User: A phenylalanine on a loop marks this site on the NTF2 fold immunity protein from Pasteurella. How does my 71-residue minibinder meet it?

Target sequence: MENNETETVALITNKLIAFINEMNKWELKNRAISDELSSKEDLTDDDIEKSREVRRNGLEAIYSKYCTERILKLKSGRMVSLMCSTPPEYAIDTQPIEKIERINKNKYHIYTNQLDGFKHNFRYTIVFKKGEWRFDKKEWFGEEKWESMSL

Starting binder: MTKKELEKLVKETLKKGKDKKTLAQAVISLQDYAKKEGLLKPFKIKIDFDREALIKYLKRIARYLEKELEN

Folding the sequences together gives this model.
């Protein structure tokens, strides 16, 4: 039992690290594409939408690999806003894991503490579905409760 | 800026902030204030046209600043 949980904890830890690193790369690339577009003088609506499509496809590839179908199907959040920051908010060296909590055999919470930028406490929900662990939710601790946010 | 002034700004923005421009300006203003006062390391965000995302981000930055202003 403990060995099985130890293996699961190591696996989901590695999944979160990989996800954070991929999102870091996406934030950098998304910003670079957006900045390059903004430097042009003769922008059309088509240029803007094609740029958005490239940026969105990059994010979709990450979500497809690491997140549940529910997250992929959302018509809100980062899939719409394409939000990123410079430097990236997703950064493994400034977002250590503080605690991992088993909810049941198919569901864990992973708590991180963001040390830079907005110094939030985050909670990720990761679930086991169709033979693999996938992220299903990200939250930040507000005043008295965990508040939903975009992955 | 005081905690009470911050709370008032957020309430007024959410009442007025039906459009993305108003919300985006509020987010930028709070980030600039935080950077100017040394409460936040320099960073810049890029948010494409989503009212829900701007509202959520406004709440995150406001909560962060409330905690910093209490100290």
């Amino acid at each position: 039992m403990e060995n099985n949980e130890t293996e699961t904890v190591a696996l989901i830890t590695n999944k979160l690290i990989a996800f954070i690193n991929e999102m870091n790369k996406w934030e950098l690339k998304n910003r670079a594409i957006s900045d390059e577009l903004s430097s042009k003088e003769d922008l059309t609506d088509d240029d803007i939408e094609k740029s958005r499509e490239v940026r969105r496809n990059g994010l979709e590839a990450i979500y497809s690999k690491y997140c549940t179908e529910r997250i992929l199907k959302l018509k809100s959040g980062r899939m719409v806003s394409l939000m990123c920051s410079t430097p990236p908010e997703y950064a493994i060296d400034t977002q250590p894991i503080e605690k991992i909590e088993r909810i049941n055999k198919n569901k864990y919470h992973i708590y991180t503490n963001q040390l830079d930028g907005f110094k939030h406490n985050f909670r990720y929900t990761i679930v086991f579905k169709k033979g693999e662990w996938r992220f299903d939710k990200k939250e930040w601790f507000g005043e008295e409760k965990w508040e939903s946010m975009s992955l | 800026m005081t905690k009470k002034e911050l709370e008032k700004l957020v309430k007024e923005t959410l009442k007025k902030g039906k459009d993305k421009k108003t919300l985006a300006q509020a987010v930028i203003s709070l980030q600039d204030y935080a950077k100017k006062e040394g409460l936040l390391k320099p960073f810049k965000i890029k948010i494409d046209f989503d009212r829900e995302a701007l509202i959520k981000y406004l709440k995150r930055i406001a909560r962060y600043l409330e905690k910093e202003l209490e100290n």

Expert: All structures and outcomes here are computed predictions, not laboratory measurements. That target residue, Phe118, is surrounded by the binder's Leu40, Phe43, Tyr57, Ile61 and Tyr64. A short binder strand pairs with the backbone of target Cys84 and Thr86, while the binder's third helix lies against target His120 and Trp140.

User: What about L6I+E7K+I47N? Binder Leu6 and Glu7, in the first helix, have no steady partner, and loop residue Ile47 rests on target Met83.

Expert: It is a large predicted loss, so the starting design stays. The mutant cannot be placed reliably on the target. A polar asparagine may suit Met83 poorly, though the helix swaps could contribute.

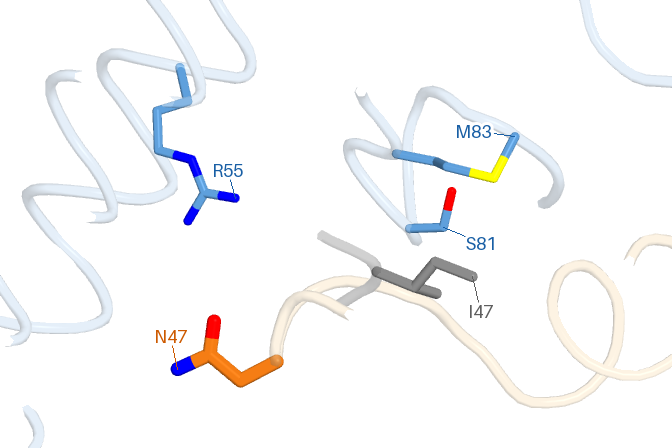
I47N is overlaid on the earlier pose, with the old side chain gray, the new one orange, and target Arg55, Ser81 and Met83 blue. Only one of the repeated predictions is pictured each time, with dashes for its possible hydrogen bonds; some don't hold up in repeat predictions, and the text doesn't count them.

User: And F43Y+K46Y+I61L+E66I? Binder Phe43 and Ile61 touch target Phe118, strand residue Lys46 meets target Arg31 and Ser34, and Glu66 sits near target Glu143.

Expert: Predicted affinity rises, and all four swaps carry forward. Tyr46 keeps the lysine's contacts and adds a hydrogen bond to target Asp35. Tyr43 lies on target Pro87, Leu61 stays on Phe118, and Ile66 removes a likely charge repulsion. Any of these could help.

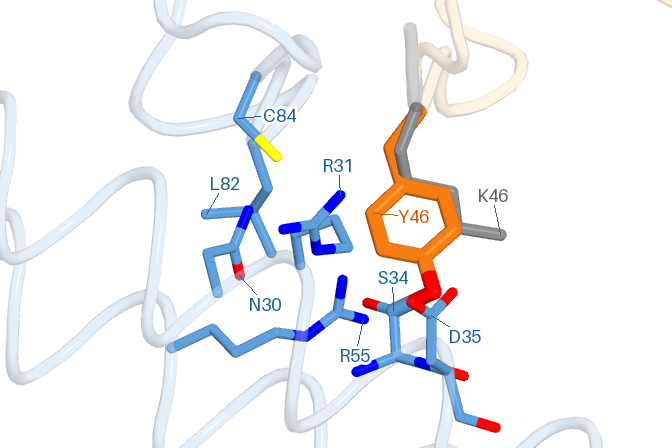
K46Y is shown with target Arg31, Ser34, Asp35 and Cys84.

User: How does P42G+A53N+K56E fare? The binder's loop Pro42 and third-helix Ala53 and Lys56 only graze target Thr86, Ser81 and Ser148, respectively.

Expert: A large predicted gain makes this the best design so far. Asn53 hydrogen-bonds to the backbone of target Gly77, and Glu56 to that of target Ser150 while lying against Met149. Gly42 makes little contact, so the new polar anchors are the likelier explanation.

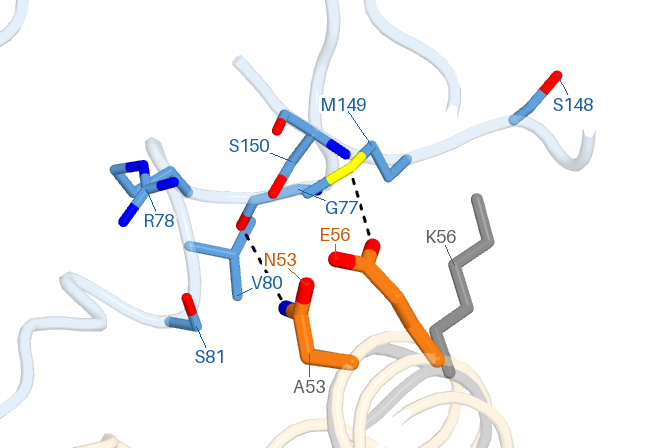
A53N+K56E is shown with target Gly77, Ser81, Met149 and Ser150.

User: What of K44E+I45E+E56K? On the binder strand, Lys44 pairs with target Thr86 and Ile45 touches target Met83; Glu56 holds target Met149 and Ser150.

Expert: The mutant is far inferior by the score. Glu44 gains a salt bridge to target Arg31, but Glu45 scarcely reaches Met83 and Lys56 loses both partners. These losses probably outweigh the new bridge.

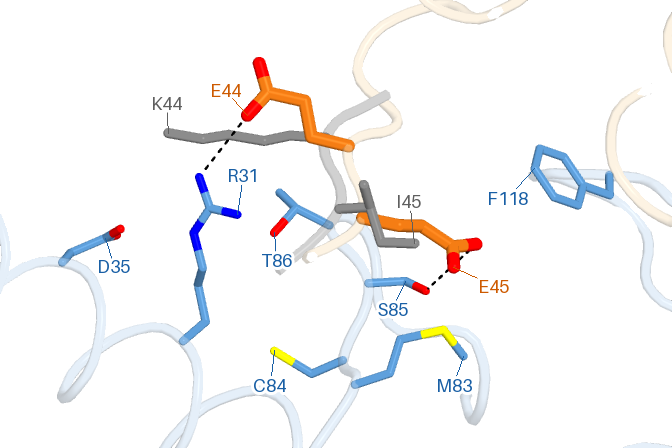
K44E+I45E is shown with target Arg31, Met83 and Thr86.

User: Consider Y43F+N53V. Binder Tyr43 now touches target Ser85 and Phe118, and Asn53 bonds to target Gly77.

Expert: This is predicted to diminish binding. Phe43 still packs broadly and Val53 still reaches Gly77, but valine's side chain cannot hydrogen-bond, which may be the cost.

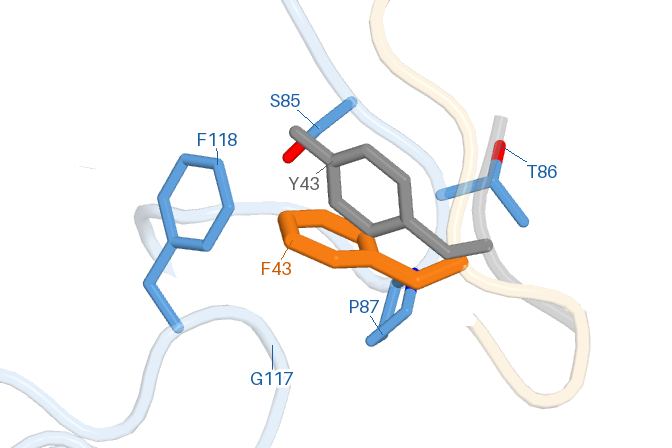
Y43F is shown with target Ser85, Pro87 and Phe118.

User: And D48N+R63K+E68Y? Binder loop residue Asp48 bridges target Arg52 and Arg55, Arg63 lies on target Trp140, and Glu68 brushes target Lys119.

Expert: Predicted affinity falls steeply. Asn48 loses both salt bridges and a backbone bond to target Ser81, although Lys63 finds target Glu147. Removing the charge that faces the arginines is the likeliest cause.

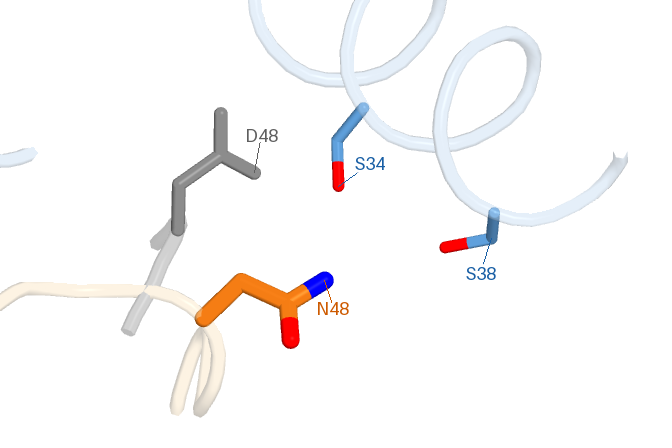
D48N is shown with target Ser34 and Ser38, the old binder overlaid on the new pose.

User: What about E56I+Y57W+R60E+L61Y, all in the third helix? Glu56 bonds to target Ser150, Tyr57 and Leu61 flank target Phe118, and Arg60 bridges target Glu89.

Expert: The predicted loss is large, and no dependable binding arrangement emerges. Glu60 may repel Glu89, and the bigger rings may crowd Phe118, but the effects cannot be separated.

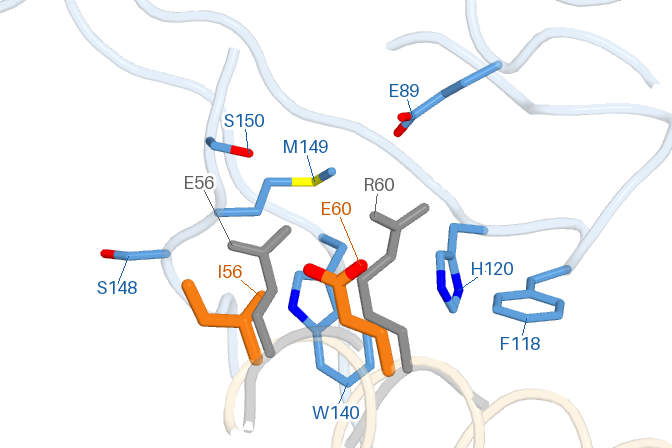
R60E+E56I is overlaid on the earlier pose beside target Glu89, His120 and Ser150.

User: How about N53A+K59I? Binder Asn53 bonds to target Gly77, and Lys59 leans on target Trp140.

Expert: It is inferior by the score. Ile59 keeps the tryptophan contact, whereas Ala53 loses Gly77, again suggesting that the amide matters.

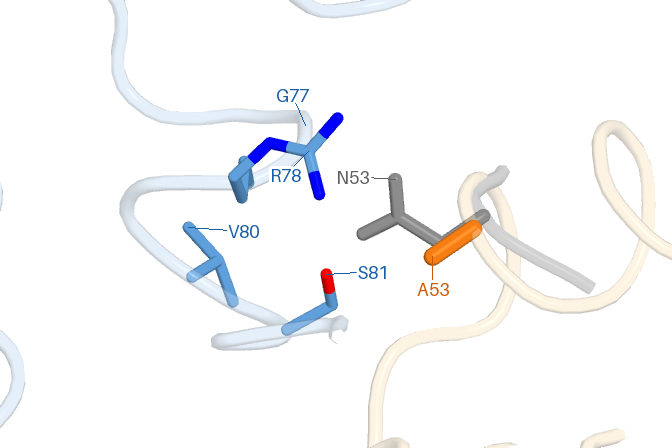
N53A is shown with target Gly77 and Ser81.

User: And E7R+R63G? Binder Glu7 now sits near target Glu143, and Arg63 touches target Trp140, Gly142 and Glu143.

Expert: The pair is predicted to boost binding and joins the best design so far. Arg7 forms a salt bridge with Glu143, against which binder Ile66 now settles, while Gly63 gives up most of the old packing. Turning repulsion into attraction plausibly helps, though neither swap appears alone.

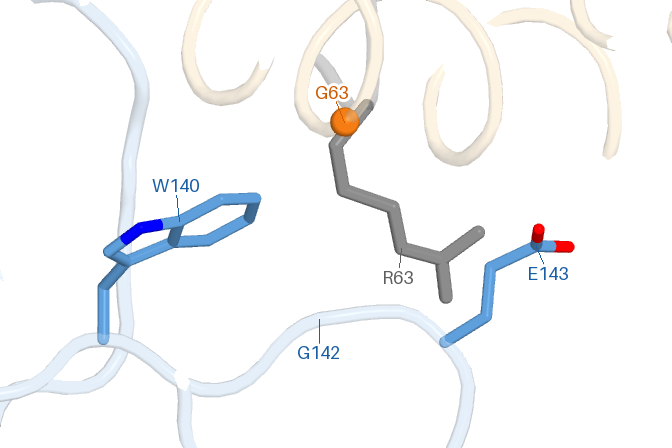
R63G is shown with target Trp140, Gly142 and Glu143.

User: What of Y43K+D50Y+E52D+N53S? Binder Tyr43 covers target Ser85, Gly117 and Phe118, Asp50 touches target Val80, Glu52 skims target Ser76, and Asn53 bonds to target Gly77.

Expert: Predicted affinity falls. Tyr50 adds a hydrogen bond to target Arg52, but Lys43 leaves Ser85 and Ser53 loses Gly77, perhaps because serine is too short.

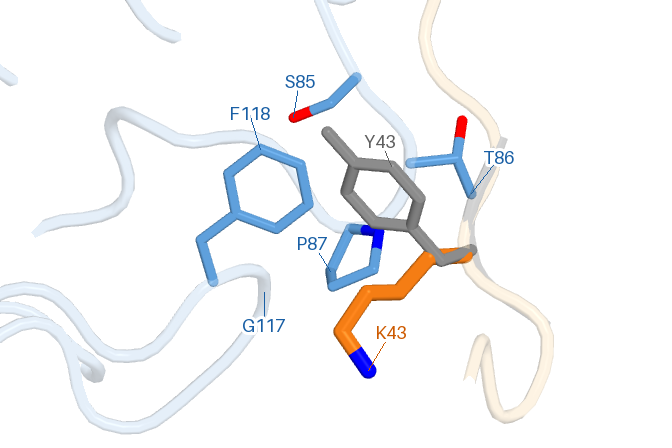
Y43K is shown with target Ser85, Gly117 and Phe118.

User: Consider R7E+Y43F+E56K+Y57L. Binder Arg7 bridges target Glu143, Glu56 holds target Ser150, and both tyrosines meet target Phe118.

Expert: That brings a large predicted loss. Phe43 and Leu57 still reach Phe118, so suspicion falls on the charge reversals: Glu7 faces another acid, and Lys56 lets go of Ser150.

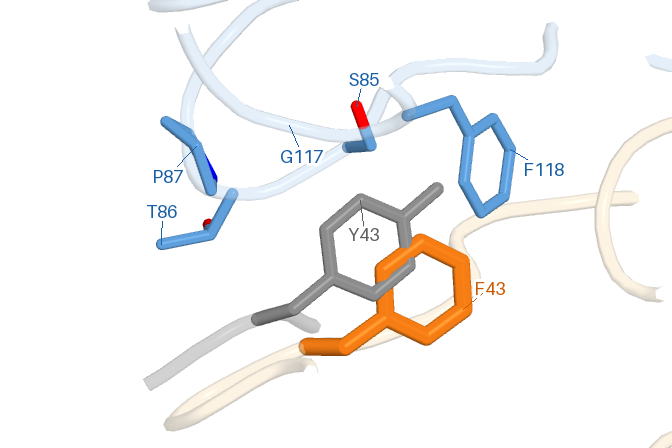
Y43F is shown with target Ser85, Gly117 and Phe118.

User: And D48A+E56Y+L61F? Binder Asp48 pairs with target Arg52 and Arg55, Glu56 bonds to target Ser150, and Leu61 touches target Phe118.

Expert: By the score, it is far inferior. Tyr56 lies against target Met83 and Met149, and Phe61 keeps Phe118, but the arginine bridges and Ser150 bonds vanish. Hydrophobic contact apparently cannot replace them.

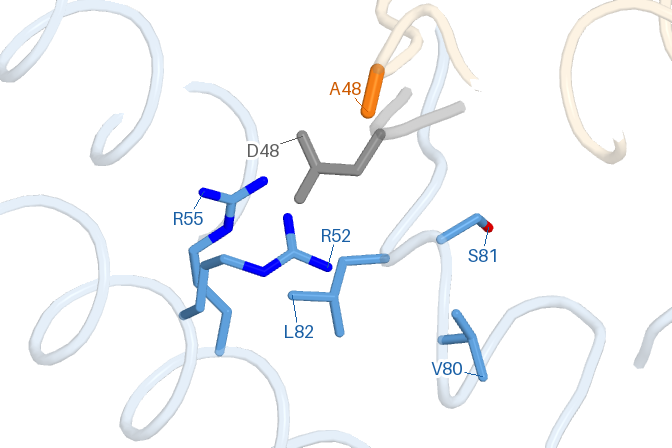
D48A is shown with target Arg52, Arg55 and Ser81.

User: What does R7E+E56K do? The old side chains engage target Glu143 and Ser150, respectively.

Expert: It is predicted to diminish binding greatly, leaving the binder's placement uncertain. Losing both polar anchors is a plausible but incomplete reason, since the starting design docks with Glu7 and Lys56.

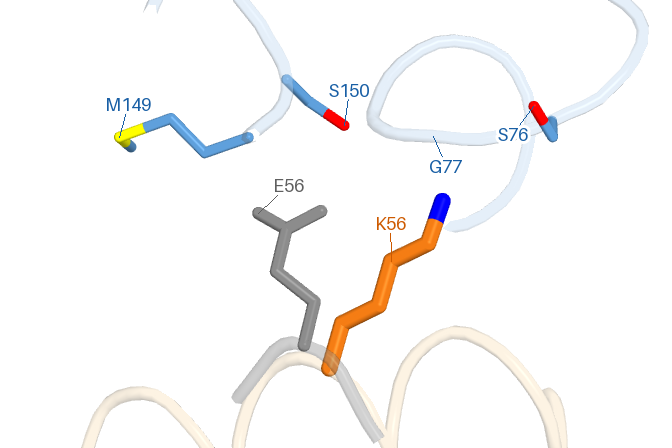
E56K is shown with target Met149 and Ser150.

User: How about R7K+R60G+E68L? Binder Arg7 bridges target Glu143, Arg60 bridges target Glu89 amid Phe118, His120, Trp140 and Met149, and Glu68 grazes target Lys119.

Expert: The result is a predicted loss. Lys7 preserves its salt bridge, but Gly60 offers only a backbone hydrogen bond to His120. The missing charge and packing at position 60 probably explain it.

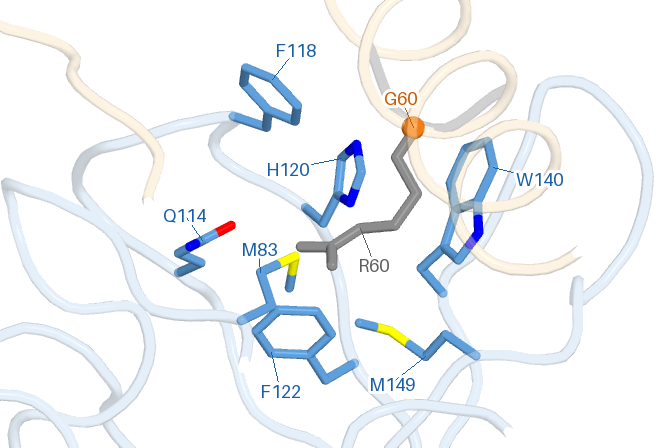
R60G is shown with target Phe118, His120, Trp140 and Met149.

User: And Q25K+Y64F+N71K? Binder Tyr64 rests on target Phe118, while second-helix Gln25 and terminal Asn71 have no lasting contact.

Expert: Predicted affinity is about level, so the best design so far stands. Phe64 keeps the ring contact, suggesting that the hydroxyl is dispensable. Lys71 approaches target Lys119 without an evident penalty.

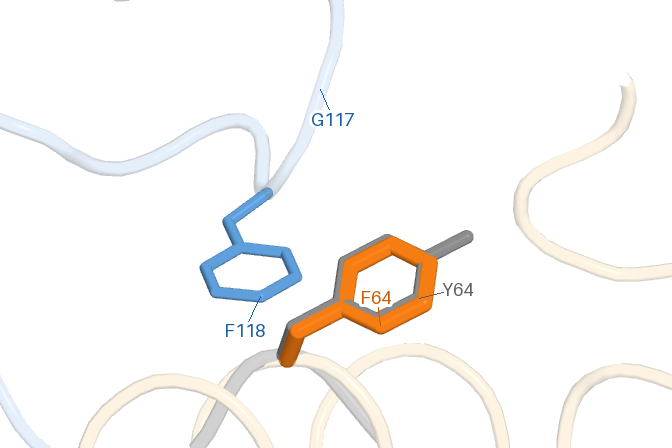
Y64F is shown with target Gly117 and Phe118.

User: What of Y43F+Y46L+I47L+N53V? Binder Tyr43 touches target Phe118, Ile47 meets target Ser81 and Met83, and Tyr46 and Asn53 bond to target Asp35 and Gly77, respectively.

Expert: Predicted affinity falls sharply, with no trustworthy complex to inspect. Removing several hydrogen-bonding groups together may be responsible.

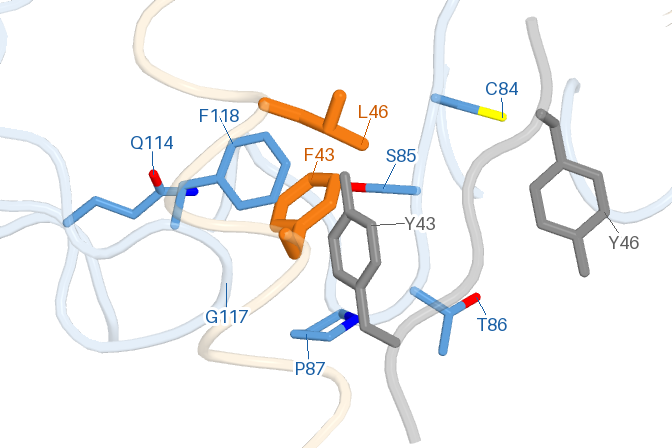
Y46L+Y43F is overlaid on the earlier pose beside target Cys84, Ser85 and Phe118.

User: Consider K44Q+I45L. Binder Lys44 pairs with the backbone of target Thr86, and Ile45 touches target Met83.

Expert: This mutant is inferior by the score. Both contacts survive, but neighboring binder Tyr46 loses target Ser34 and Asp35, perhaps through a small shift of the strand.

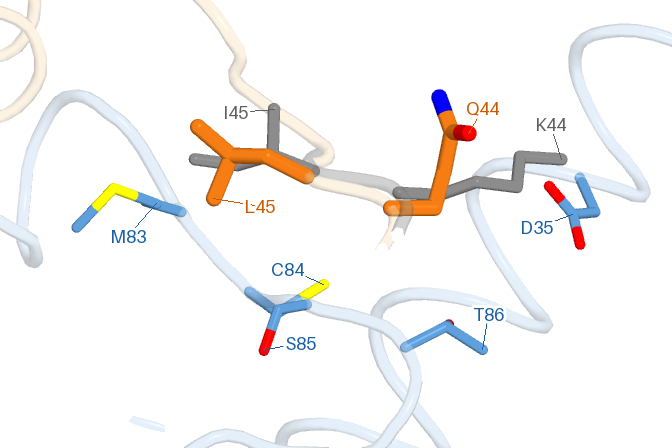
K44Q+I45L is shown with target Asp35, Met83 and Thr86.

User: And Y43Q+K44A+I47R+Y57S? The two binder tyrosines contact target Phe118, Lys44 pairs with target Thr86, and Ile47 meets target Ser81 and Met83.

Expert: A large predicted loss follows. Gln43 bonds to the backbone of target Gly117 and Ala44 keeps its pairing, but Ser57 leaves Phe118, Arg47 leaves Ser81, and binder Tyr46 loses its bond to target Asp35. Thinner hydrophobic packing is a likely contributor.

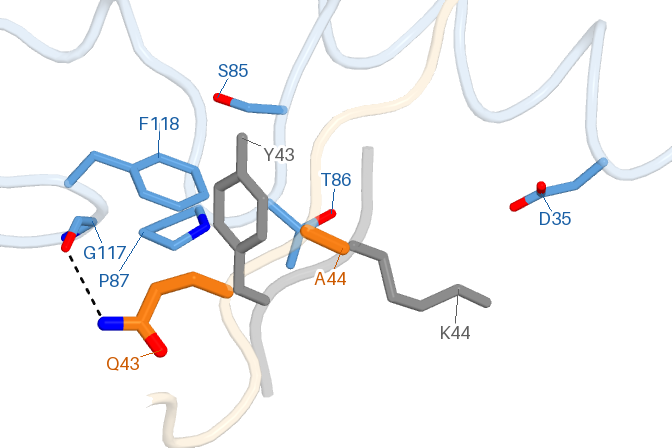
Y43Q+K44A is shown with target Thr86, Gly117 and Phe118.

User: What about Y64F+N71K? Binder Tyr64 touches target Phe118, and Asn71 has no steady partner.

Expert: The score is essentially unchanged, and the swaps are not kept. Phe64 again meets Phe118 and Lys71 nears target Lys119, so either ring seems adequate, with or without Q25K.

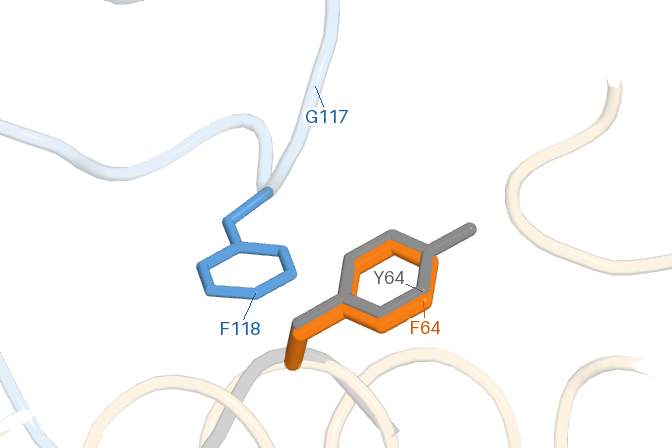
Y64F is shown beside target Gly117 and Phe118.

User: Which design is best overall?

Expert: It carries E7R+P42G+F43Y+K46Y+A53N+K56E+I61L+R63G+E66I. It is far superior to the start by the score, and its interface is confidently predicted.

Final binder: MTKKELRKLVKETLKKGKDKKTLAQAVISLQDYAKKEGLLKGYKIYIDFDRENLIEYLKRLAGYLIKELEN

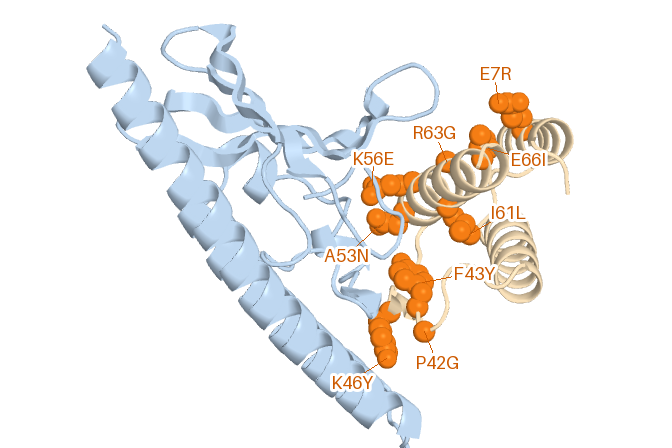
The final complex shows the target in pale blue and the binder in pale orange, with side chains that differ from the start as orange spheres.

User: What does this target want from a binder?

Expert: The predictions favor a hydrophobic collar around target Phe118, built from binder Leu40, Tyr43, Tyr57, Leu61 and either tyrosine or phenylalanine at 64. Beside it, they favor a strand paired with target Cys84 and Thr86, with binder Ile45 and Ile47 on target Met83 and binder Tyr46 reaching target Asp35.

Around that core, they favor matched charges: binder Asp48 for target Arg52 and Arg55, binder Arg60 for target Glu89, and a basic residue at 7 for target Glu143. Binder Asn53 and Glu56 supply hydrogen bonds to the target backbone at Gly77 and Ser150.

Because the swaps come in groups, these individual roles are inferences. Still, the predictions argue against adding acids near target Glu143, placing polar side chains at binder positions 45 and 47, removing the charge at 48 or 60, or trading the hydrogen bonds at 53 and 56 for hydrophobic contact.